# A Computed Study of a Minibinder against RecX

The target is the regulatory protein RecX from Deferribacter, possibly one domain of it; RecX proteins are best known as regulators of the recombinase RecA. Every structure and every binding outcome described here is a computer prediction, not a laboratory measurement.

Target sequence (RecX): MKKRSSTPEKYIFNLLAKKDYTKYELTQKLKNKFGINTEEINNILQRLEELQLIDDNRFKYRFILNKLLNGDGPYLIQQKLQQKGISVELNDIEDIAIKEGISLEKNAKNLILKKTSLINETDRLKLKKKTF

Starting design (minibinder, 93 residues): MYTREGNTVYLESEDGEARNRARIERRERNGEPVYVVSVRIRRRPPPPGIRLTLPEEIEFTVEAYSPAELEDRLEMLEILFNVYYRRLRQELQ

Modelled complex:
């Protein structure tokens, strides 16, 4: 059986067959895997974008909605998106929450309750270590 | 996965819900023989109240200059087929 070489396009198609990625994420993966230049990477991504197989705006909206539904606050969502190469303003996240009927106040209250529970558990574990 | 019978390629999505076929055509490009394979996908209109950003019709084309390269290009075509249908399923949710 002949060994098949992976091309940048085939590699990216395989990634996209499993989940969505941002242009930044795909750029990093292509640089790391193939060492090809930025112009070649951009040509590949532009073709995929023209076919609407990648879409950073769609990624952003879906990511924000999913994280809001899971109880994340806007600042944490902004930080996670920045790591994926997506800049978003807190107001935009708040607007999506309003549009989708998600209470940011309820999410913040639930997050505080979670943090309080985790802090108490951590204090118990530290106490156990100290009292050997 | 794809299967091949002569110059006909059968494509099926990983979940088995979508099937299509394409033909392997022999053409010339700059005086050199080339295999060309195209698959045209046409999705159904969405249910009322759902807006899709994915094109209603899209065509993927691959080219190869040898039988070995053709096999690789057919794998790429199958993968693109599955990328399209994964995106379609995601938009319908």
């Amino acid at each position: 059986m002949k060994k098949r070489s992976s091309t940048p396009e085939k590699y990216i198609f395989n990634l996209l067959a499993k989940k969505d990625y941002t242009k930044y994420e795909l750029t990093q993966k292509l640089k790391n895997k193939f060492g090809i230049n930025t112009e070649e990477i951009n040509n590949i991504l532009q073709r995929l974008e023209e076919l609407q197989l990648i879409d950073d705006n769609r990624f952003k909206y879906r990511f924000i909605l999913n994280k809001l539904l899971n109880g994340d606050g806007p600042y944490l969502i902004q930080q996670k998106l920045q790591q994926k190469g997506i800049s978003v303003e807190l107001n935009d996240i708040e607007d999506i929450a309003i549009k989708e009927g998600i209470s940011l106040e309820k999410n913040a209250k639930n997050l505080i309750l979670k943090k309080t529970s985790l802090i108490n558990e951590t204090d118990r574990l530290k106490l156990k270590k100290k009292t050997f | 996965m794809y299967t091949r019978e002569g110059n006909t390629v059968y494509l099926e999505s990983e979940d088995g819900e979508a099937r299509n076929r394409a033909r392997i055509e022999r053409r010339e490009r700059n005086g050199e023989p080339v295999y060309v394979v195209s698959v045209r996908i046409r999705r159904r209109p969405p249910p009322p109240g759902i807006r899709l950003t994915l094109p209603e019709e899209i065509e993927f084309t691959v080219e190869a200059y040898s039988p070995a390269e053709l096999e690789d290009r057919l794998e790429m075509l199958e993968i693109l087929f599955n990328v399209y249908y994964r995106r379609l399923r995601q938009e319908l949710q």

The starting design sits on the target mainly through its long C-terminal helix, helped by a loop and a strand. At one end of the helix, binder Asp72 and Glu75 form salt bridges with target Lys10, and Glu75 also pairs with target Arg4. In the middle, binder Met76, Ile79, Leu80 and Val83 cover target Phe13. Further along, binder Arg86, Arg87, Gln90 and Glu91 meet a polar region containing target Asp20 and Arg58. Beside the helix, binder Ile58 and Phe60 on strand 5 lie against target Leu51, while binder Pro55 touches target Gln52. This design is the first baseline. Each candidate is built from the baseline of the moment and replaces it only if predicted to bind better.

## 1. Candidate R86E

It seems that the R86E variant binds the target far less strongly than the baseline, according to the prediction. Binder Arg86, on the helix, hydrogen-bonds through its side chain to the backbone of target Leu16 and Lys19, rests against Ala17, Lys18 and Lys19, and forms a salt bridge with Asp20. With glutamate, the model settles on no reliable placement, so no new contacts can be described. A likely reason is charge: glutamate puts a negative group where the baseline pairs a positive one with Asp20. The baseline stays.

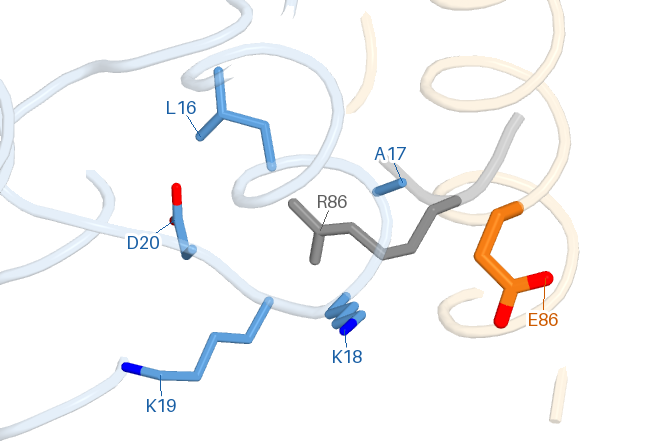
Close-up of R86E, with the old side chain in gray, the new one in orange and target residues Leu16, Ala17, Lys18, Lys19 and Asp20 in blue. In every panel, a dashed line is a polar contact in that particular model; the text goes by what most predictions agree on, which may be fewer bonds.

## 2. Candidate L54M

Swapped into the baseline, the L54M change is predicted to impair binding to the target. Binder Leu54, in the loop before strand 5, makes only marginal contact with target Gln52; Met54 makes equally marginal contact with Arg58. The larger differences lie elsewhere. Binder Ile58 loses Leu51, Ile79 loses Lys10, and Arg86 loses its hydrogen bond to the backbone of Lys19. In return, binder Leu80 reaches Leu53, and Arg87 gains a salt bridge with Asp20 and a hydrogen bond to the backbone of Leu53. The losses may outweigh the gains, though the contacts alone do not settle it. The baseline is unchanged.

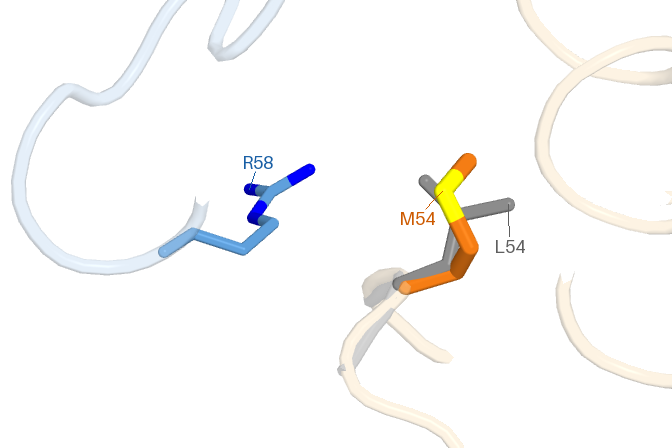
Close-up of L54M, the old binder laid onto the new pose, with target residue Arg58.

## 3. Candidate I79K

The takeaway for I79K is that predicted binding deteriorates sharply. Binder Ile79, in the middle of the helix, rests against target Lys10, Phe13 and Asn14. The lysine version yields no dependable pose, so its own contacts remain unknown. Lysine probably suits this spot badly because it brings a positive charge to a place shared by greasy Phe13 and the already positive Lys10. The baseline is retained.

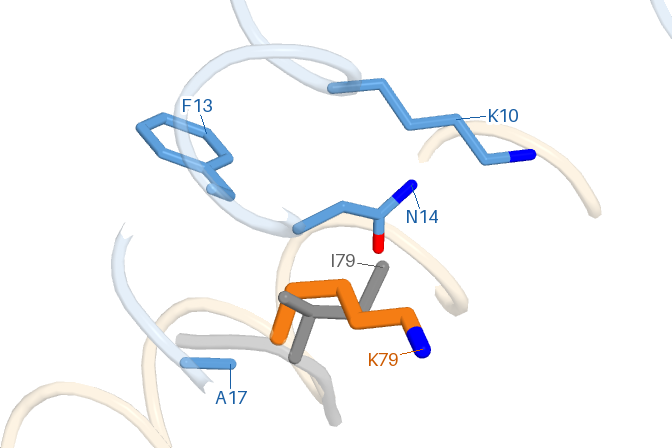
Close-up of I79K, with target residues Lys10, Phe13, Asn14 and Ala17.

## 4. Candidate E91K

If this binder is edited by E91K, it is expected to bind the target much less strongly. Binder Glu91, near the end of the helix, lies against target Arg58 and forms a salt bridge with it. The replacement reverses the charge, and the model finds no trustworthy arrangement of the two proteins. The plausible explanation is that an attraction to Arg58 gives way to a repulsion between two positive groups. The baseline carries on as before.

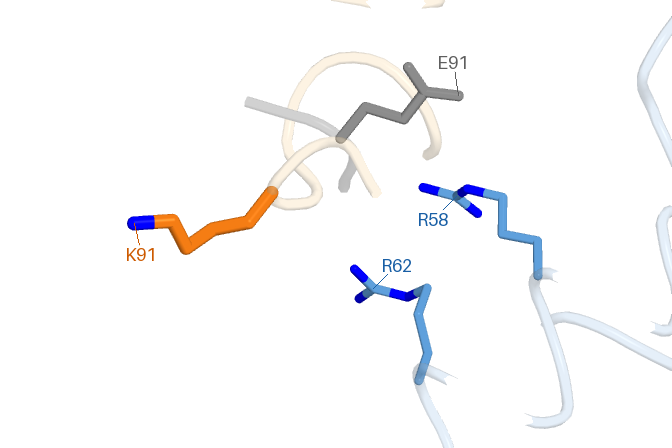
Close-up of E91K, with target residues Arg58 and Arg62.

## 5. Candidate R86L

It seems that the R86L variant binds the target far less strongly than the baseline, again as a prediction. This replacement returns to binder Arg86, with its salt bridge to target Asp20 and its hydrogen bonds to the backbone of Leu16 and Lys19. Leucine is similar in bulk to part of the arginine chain but is uncharged, and the predicted pose is not reliable. Leucine can supply neither the salt bridge nor the side-chain hydrogen bonds, which may be why it fares poorly. The baseline remains in place.

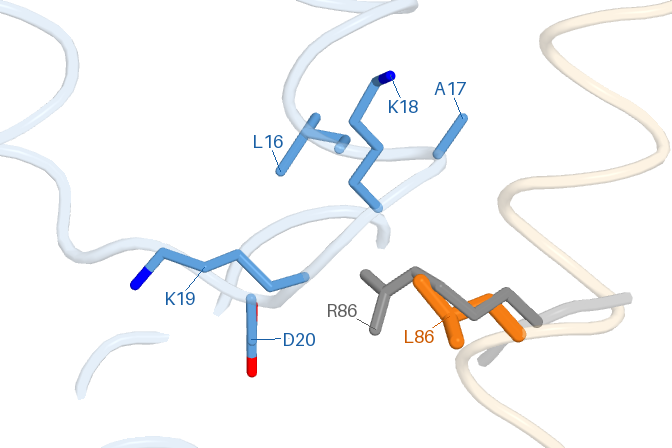
Close-up of R86L, with target residues Leu16, Ala17, Lys18, Lys19 and Asp20.

## 6. Candidate R87P

Swapped into the baseline, the R87P change is predicted to impair binding to the target severely. Binder Arg87, next along the helix, hydrogen-bonds to the backbone of target Gln52 and rests against Arg58, despite the like charges there. With proline, no convincing pose emerges. Proline commonly disrupts helices, and this helix carries most of the interface, so a disturbed binder shape is a reasonable inference. The baseline is kept.

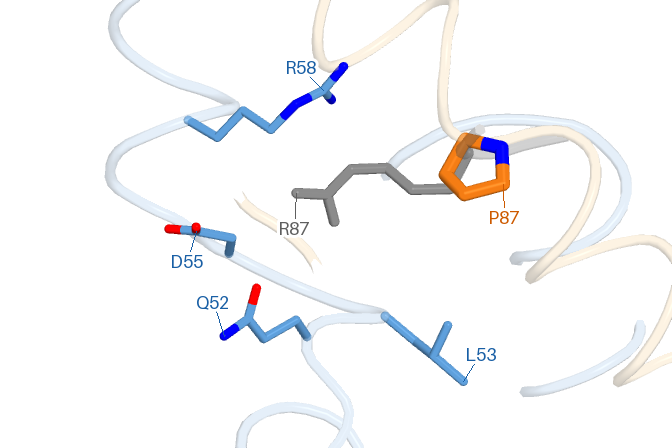
Close-up of R87P, the variant laid onto the earlier design's pose, with target residues Gln52, Leu53, Asp55 and Arg58.

## 7. Candidate F81H

The takeaway for F81H is that predicted binding improves. Binder Phe81 lies on the helix but makes no steady contact with the target, and neither does His81. The replacement exchanges a greasy aromatic ring for a more polar one, but the contacts do not explain the gain. F81H is carried forward and becomes the baseline.

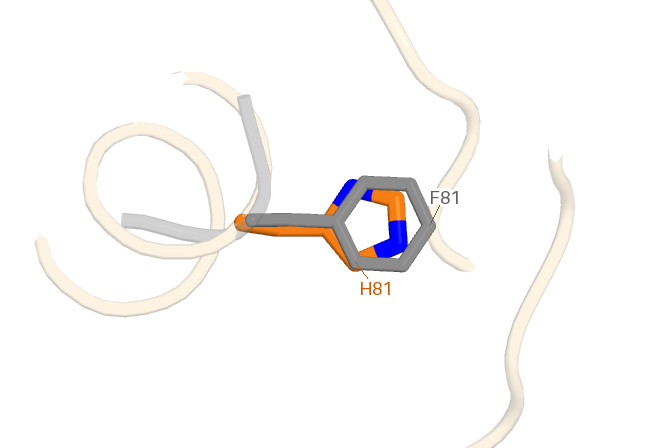
Close-up of F81H, with no target residue close enough to be drawn.

## 8. Candidate Q90I

If this binder is edited by Q90I, it is expected to bind the target much less strongly. Binder Gln90, near the end of the helix, hydrogen-bonds with target Asp20 and Arg58 and lies against Arg62. The isoleucine version gives no dependable pose. Its side chain cannot form hydrogen bonds, so it probably leaves these charged target residues without a polar partner. The baseline, with His81, stands.

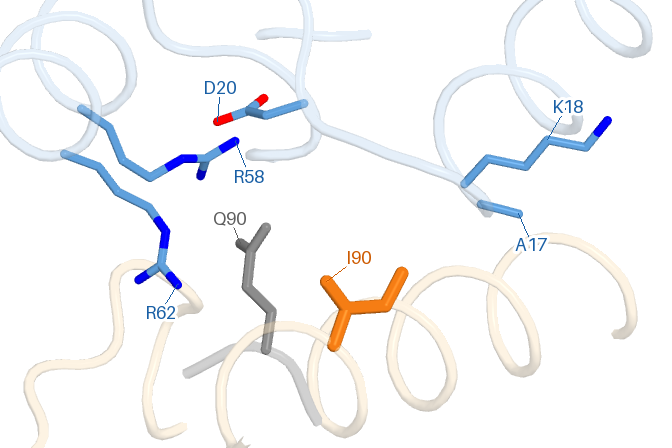
Close-up of Q90I, with target residues Ala17, Lys18, Asp20, Arg58 and Arg62.

## 9. Candidate I58M

It seems that the I58M variant binds the target less strongly than the baseline, by prediction. Binder Ile58, on strand 5, rests firmly against target Leu51. Met58 only grazes Leu51, Gln52 and Leu53. Nearby support thins as well: binder Pro55 loses Gln52, Phe60 loses Leu51, and Val83 loses Leu53. Both side chains are greasy, so polarity is not the issue; methionine's more flexible chain may simply fill this spot less well. The baseline does not change.

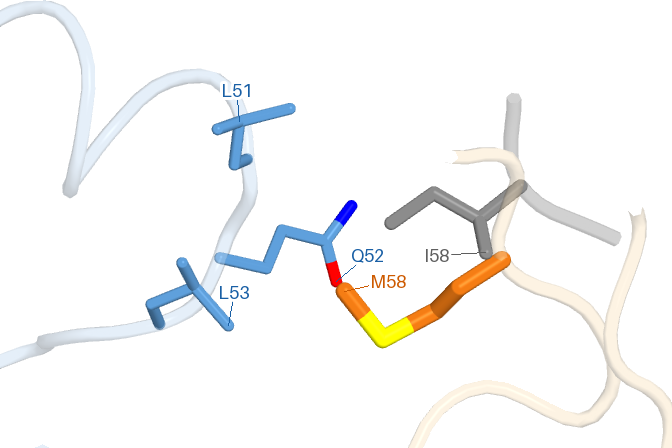
Close-up of I58M, with target residues Leu51, Gln52 and Leu53.

## 10. Candidate R86H

Swapped into the baseline, the R86H change is predicted to impair binding to the target severely. Here a pose does form. His86 still lies against target Ala17, Lys18 and Lys19, and it hydrogen-bonds to the backbone of Ala17 and Lys18 in place of Leu16. The salt bridge with Asp20 is gone, however, and binder Gln90 loses its contacts with Asp20, Arg58 and Arg62. The lost charge pairing with Asp20 is a likely contributor. The baseline persists.

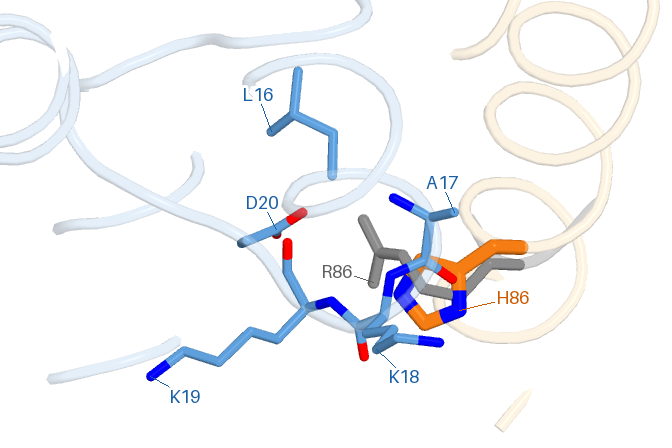
Close-up of R86H, with target residues Leu16, Ala17, Lys18, Lys19 and Asp20.

## 11. Candidate F60A

The takeaway for F60A is that predicted binding deteriorates sharply. Binder Phe60, on strand 5, lies against target Leu51 and Leu53, whereas Ala60 has no steady contact with the target. Alanine is probably too small to cover these two greasy residues. The baseline is again retained.

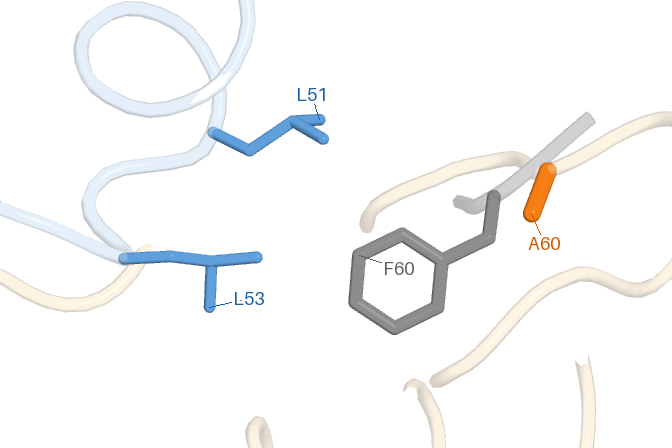
Close-up of F60A, with target residues Leu51 and Leu53.

## 12. Candidate R86L, on the newer baseline

If this binder is edited by R86L, now alongside His81, it is expected to bind the target much less strongly. This time there is a pose to read. Leu86 keeps its contact with target Ala17 and Lys18 but loses the salt bridge with Asp20 and the hydrogen bond to the backbone of Leu16. Binder Arg87 shifts towards the vacated region, hydrogen-bonding to the backbone of Leu16 and Lys19 and touching Asp20, but it gives up Gln52 and Arg58. Gln90 also loses Asp20. It appears that a greasy side chain cannot stand in for arginine's charge, even with a neighbour partly compensating. The baseline holds.

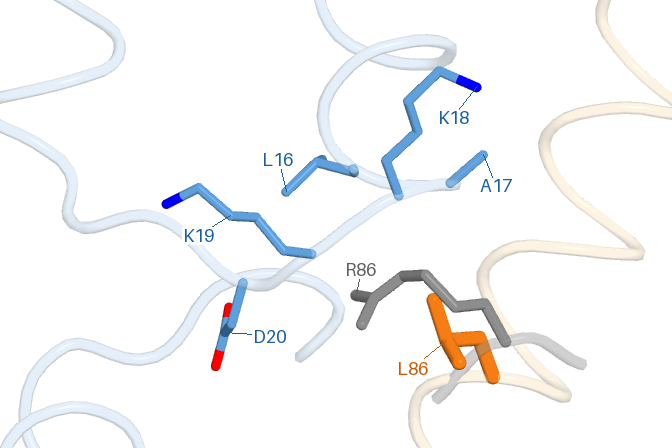
Close-up of R86L, with target residues Leu16, Ala17, Lys18, Lys19 and Asp20.

## 13. Candidate I50R

It seems that the I50R variant binds the target more strongly than the baseline, as predicted. Binder Ile50 is in a loop with no steady target contact, and Arg50 makes none either. A greasy residue becomes a charged one, yet nothing at the interface accounts for the improvement. I50R joins F81H in the new baseline.

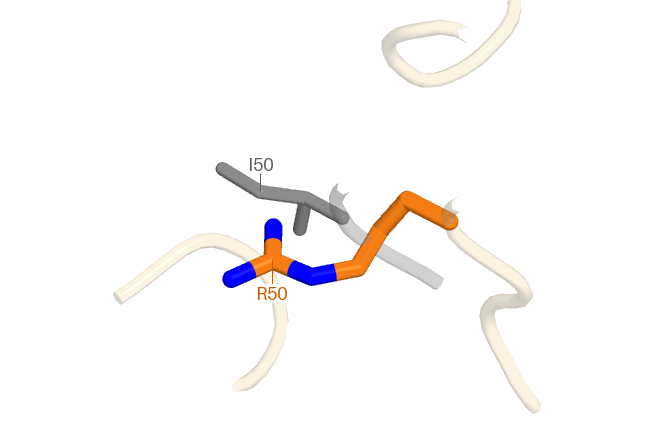
Close-up of I50R, with no target residue close enough to be drawn.

## 14. Candidate I58M, on the newer baseline

Swapped into the baseline, the I58M change is predicted to impair binding to the target severely. As in the earlier test, binder Ile58 gives up its firm contact with target Leu51, and Met58 only skims Leu51 and Gln52. Binder Phe60 loses Leu53, and Gln90 loses its hydrogen bonds to Asp20 and Arg58. The poorer fit of a flexible chain remains a possible reason. The baseline is not replaced.

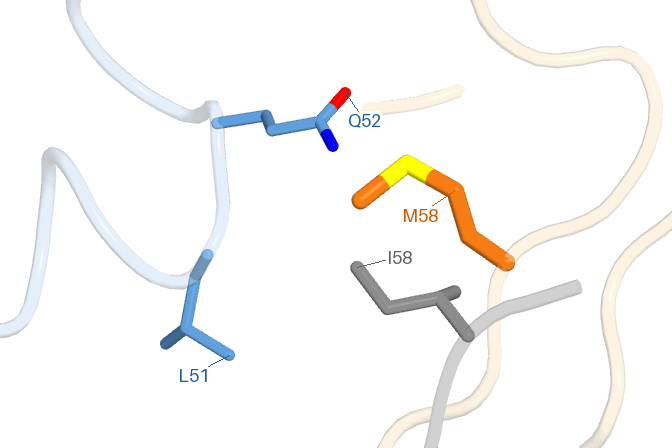
Close-up of I58M, with target residues Leu51 and Gln52.

## 15. Candidate R87K

The takeaway for R87K is that predicted binding deteriorates. Lys87 keeps the positive charge and gains a salt bridge with target Asp20, as well as contact with Leu53 and a hydrogen bond to its backbone. It loses arginine's hydrogen bond to the backbone of Gln52 and its packing on Arg58. Elsewhere, binder Thr53 and Arg86 gain hydrogen bonds, while Ile58 loses Leu51 and Val83 loses Leu53. The weakened greasy contacts may matter, but the mixed picture does not clearly explain the result. The baseline keeps Arg87.

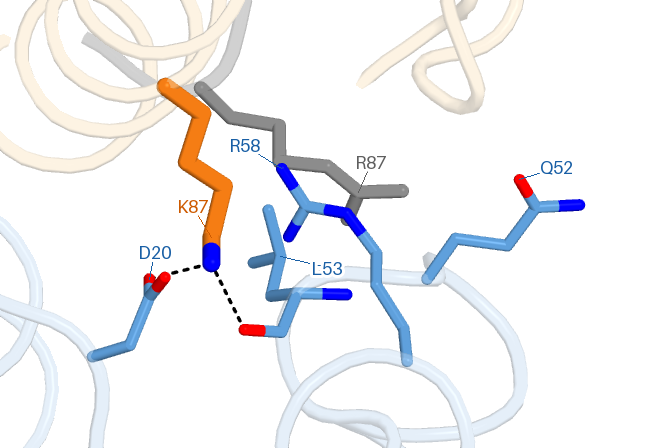
Close-up of R87K, with target residues Asp20, Gln52, Leu53 and Arg58.

## 16. Candidate V39A

If this binder is edited by V39A, it is expected to bind the target more strongly. Binder Val39, on strand 4, has no steady contact with the target, and nor does Ala39. Other residues shift: binder Pro55 gains Leu51, while Phe60 gains Phe13 and Arg47 but loses Leu53. How a smaller side chain away from the interface would cause this is unclear. V39A is carried forward.

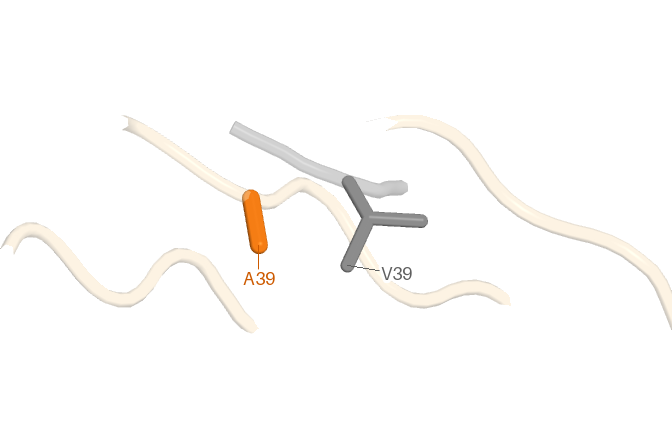
Close-up of V39A, with no target residue close enough to be drawn.

## The final design

The best design combines F81H, I50R and V39A, and is predicted to bind far better than the starting design. Its modelled interface is confident and keeps the same overall plan.

Final design: MYTREGNTVYLESEDGEARNRARIERRERNGEPVYVVSARIRRRPPPPGRRLTLPEEIEFTVEAYSPAELEDRLEMLEILHNVYYRRLRQELQ

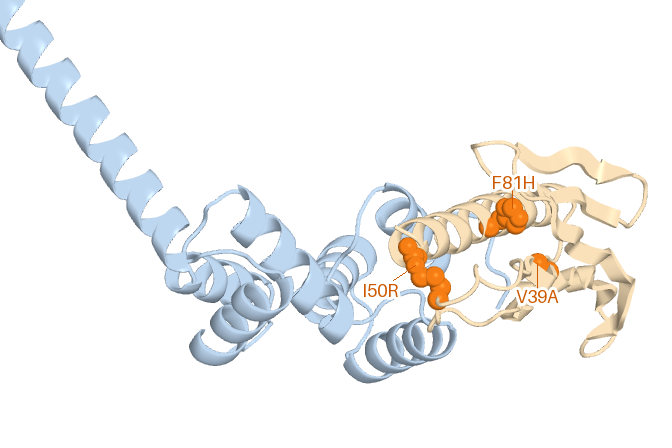
The whole final complex, with the target in pale blue, the binder in pale orange and the side chains that differ from the start as orange spheres.

## What this target wants from a binder

The predictions favor a helix whose character changes along its length. Near target Lys10, the final model places acidic Asp72 and Glu75, though neither is tested by replacement. Around target Phe13, it places greasy Met76, Ile79, Leu80 and Val83; of these only Ile79 is tested, and lysine there is strongly disfavored.

Position 86 gives the clearest lesson. Arginine, which pairs with target Asp20, is predicted to be far better than glutamate, leucine or histidine. At position 87, arginine is favored over lysine and strongly over proline, so positive charge alone is not enough. Position 90 favors glutamine, which can hydrogen-bond, over isoleucine. Position 91 favors glutamate over lysine in the starting design, although the final model lists no contact for Glu91.

Beside the helix, target Leu51 favors a well-fitted greasy surface: isoleucine rather than methionine at position 58, and a large phenylalanine rather than alanine at position 60. Leucine is also preferred to methionine at position 54, for less obvious reasons.

The predictions therefore advise against reversing charges beside target Asp20 or Arg58, placing lysine against Phe13, or shrinking the side chains that cover Leu51. They also suggest that positions away from the interface deserve attention, since all three retained replacements lie there, even though the contacts do not show why they help.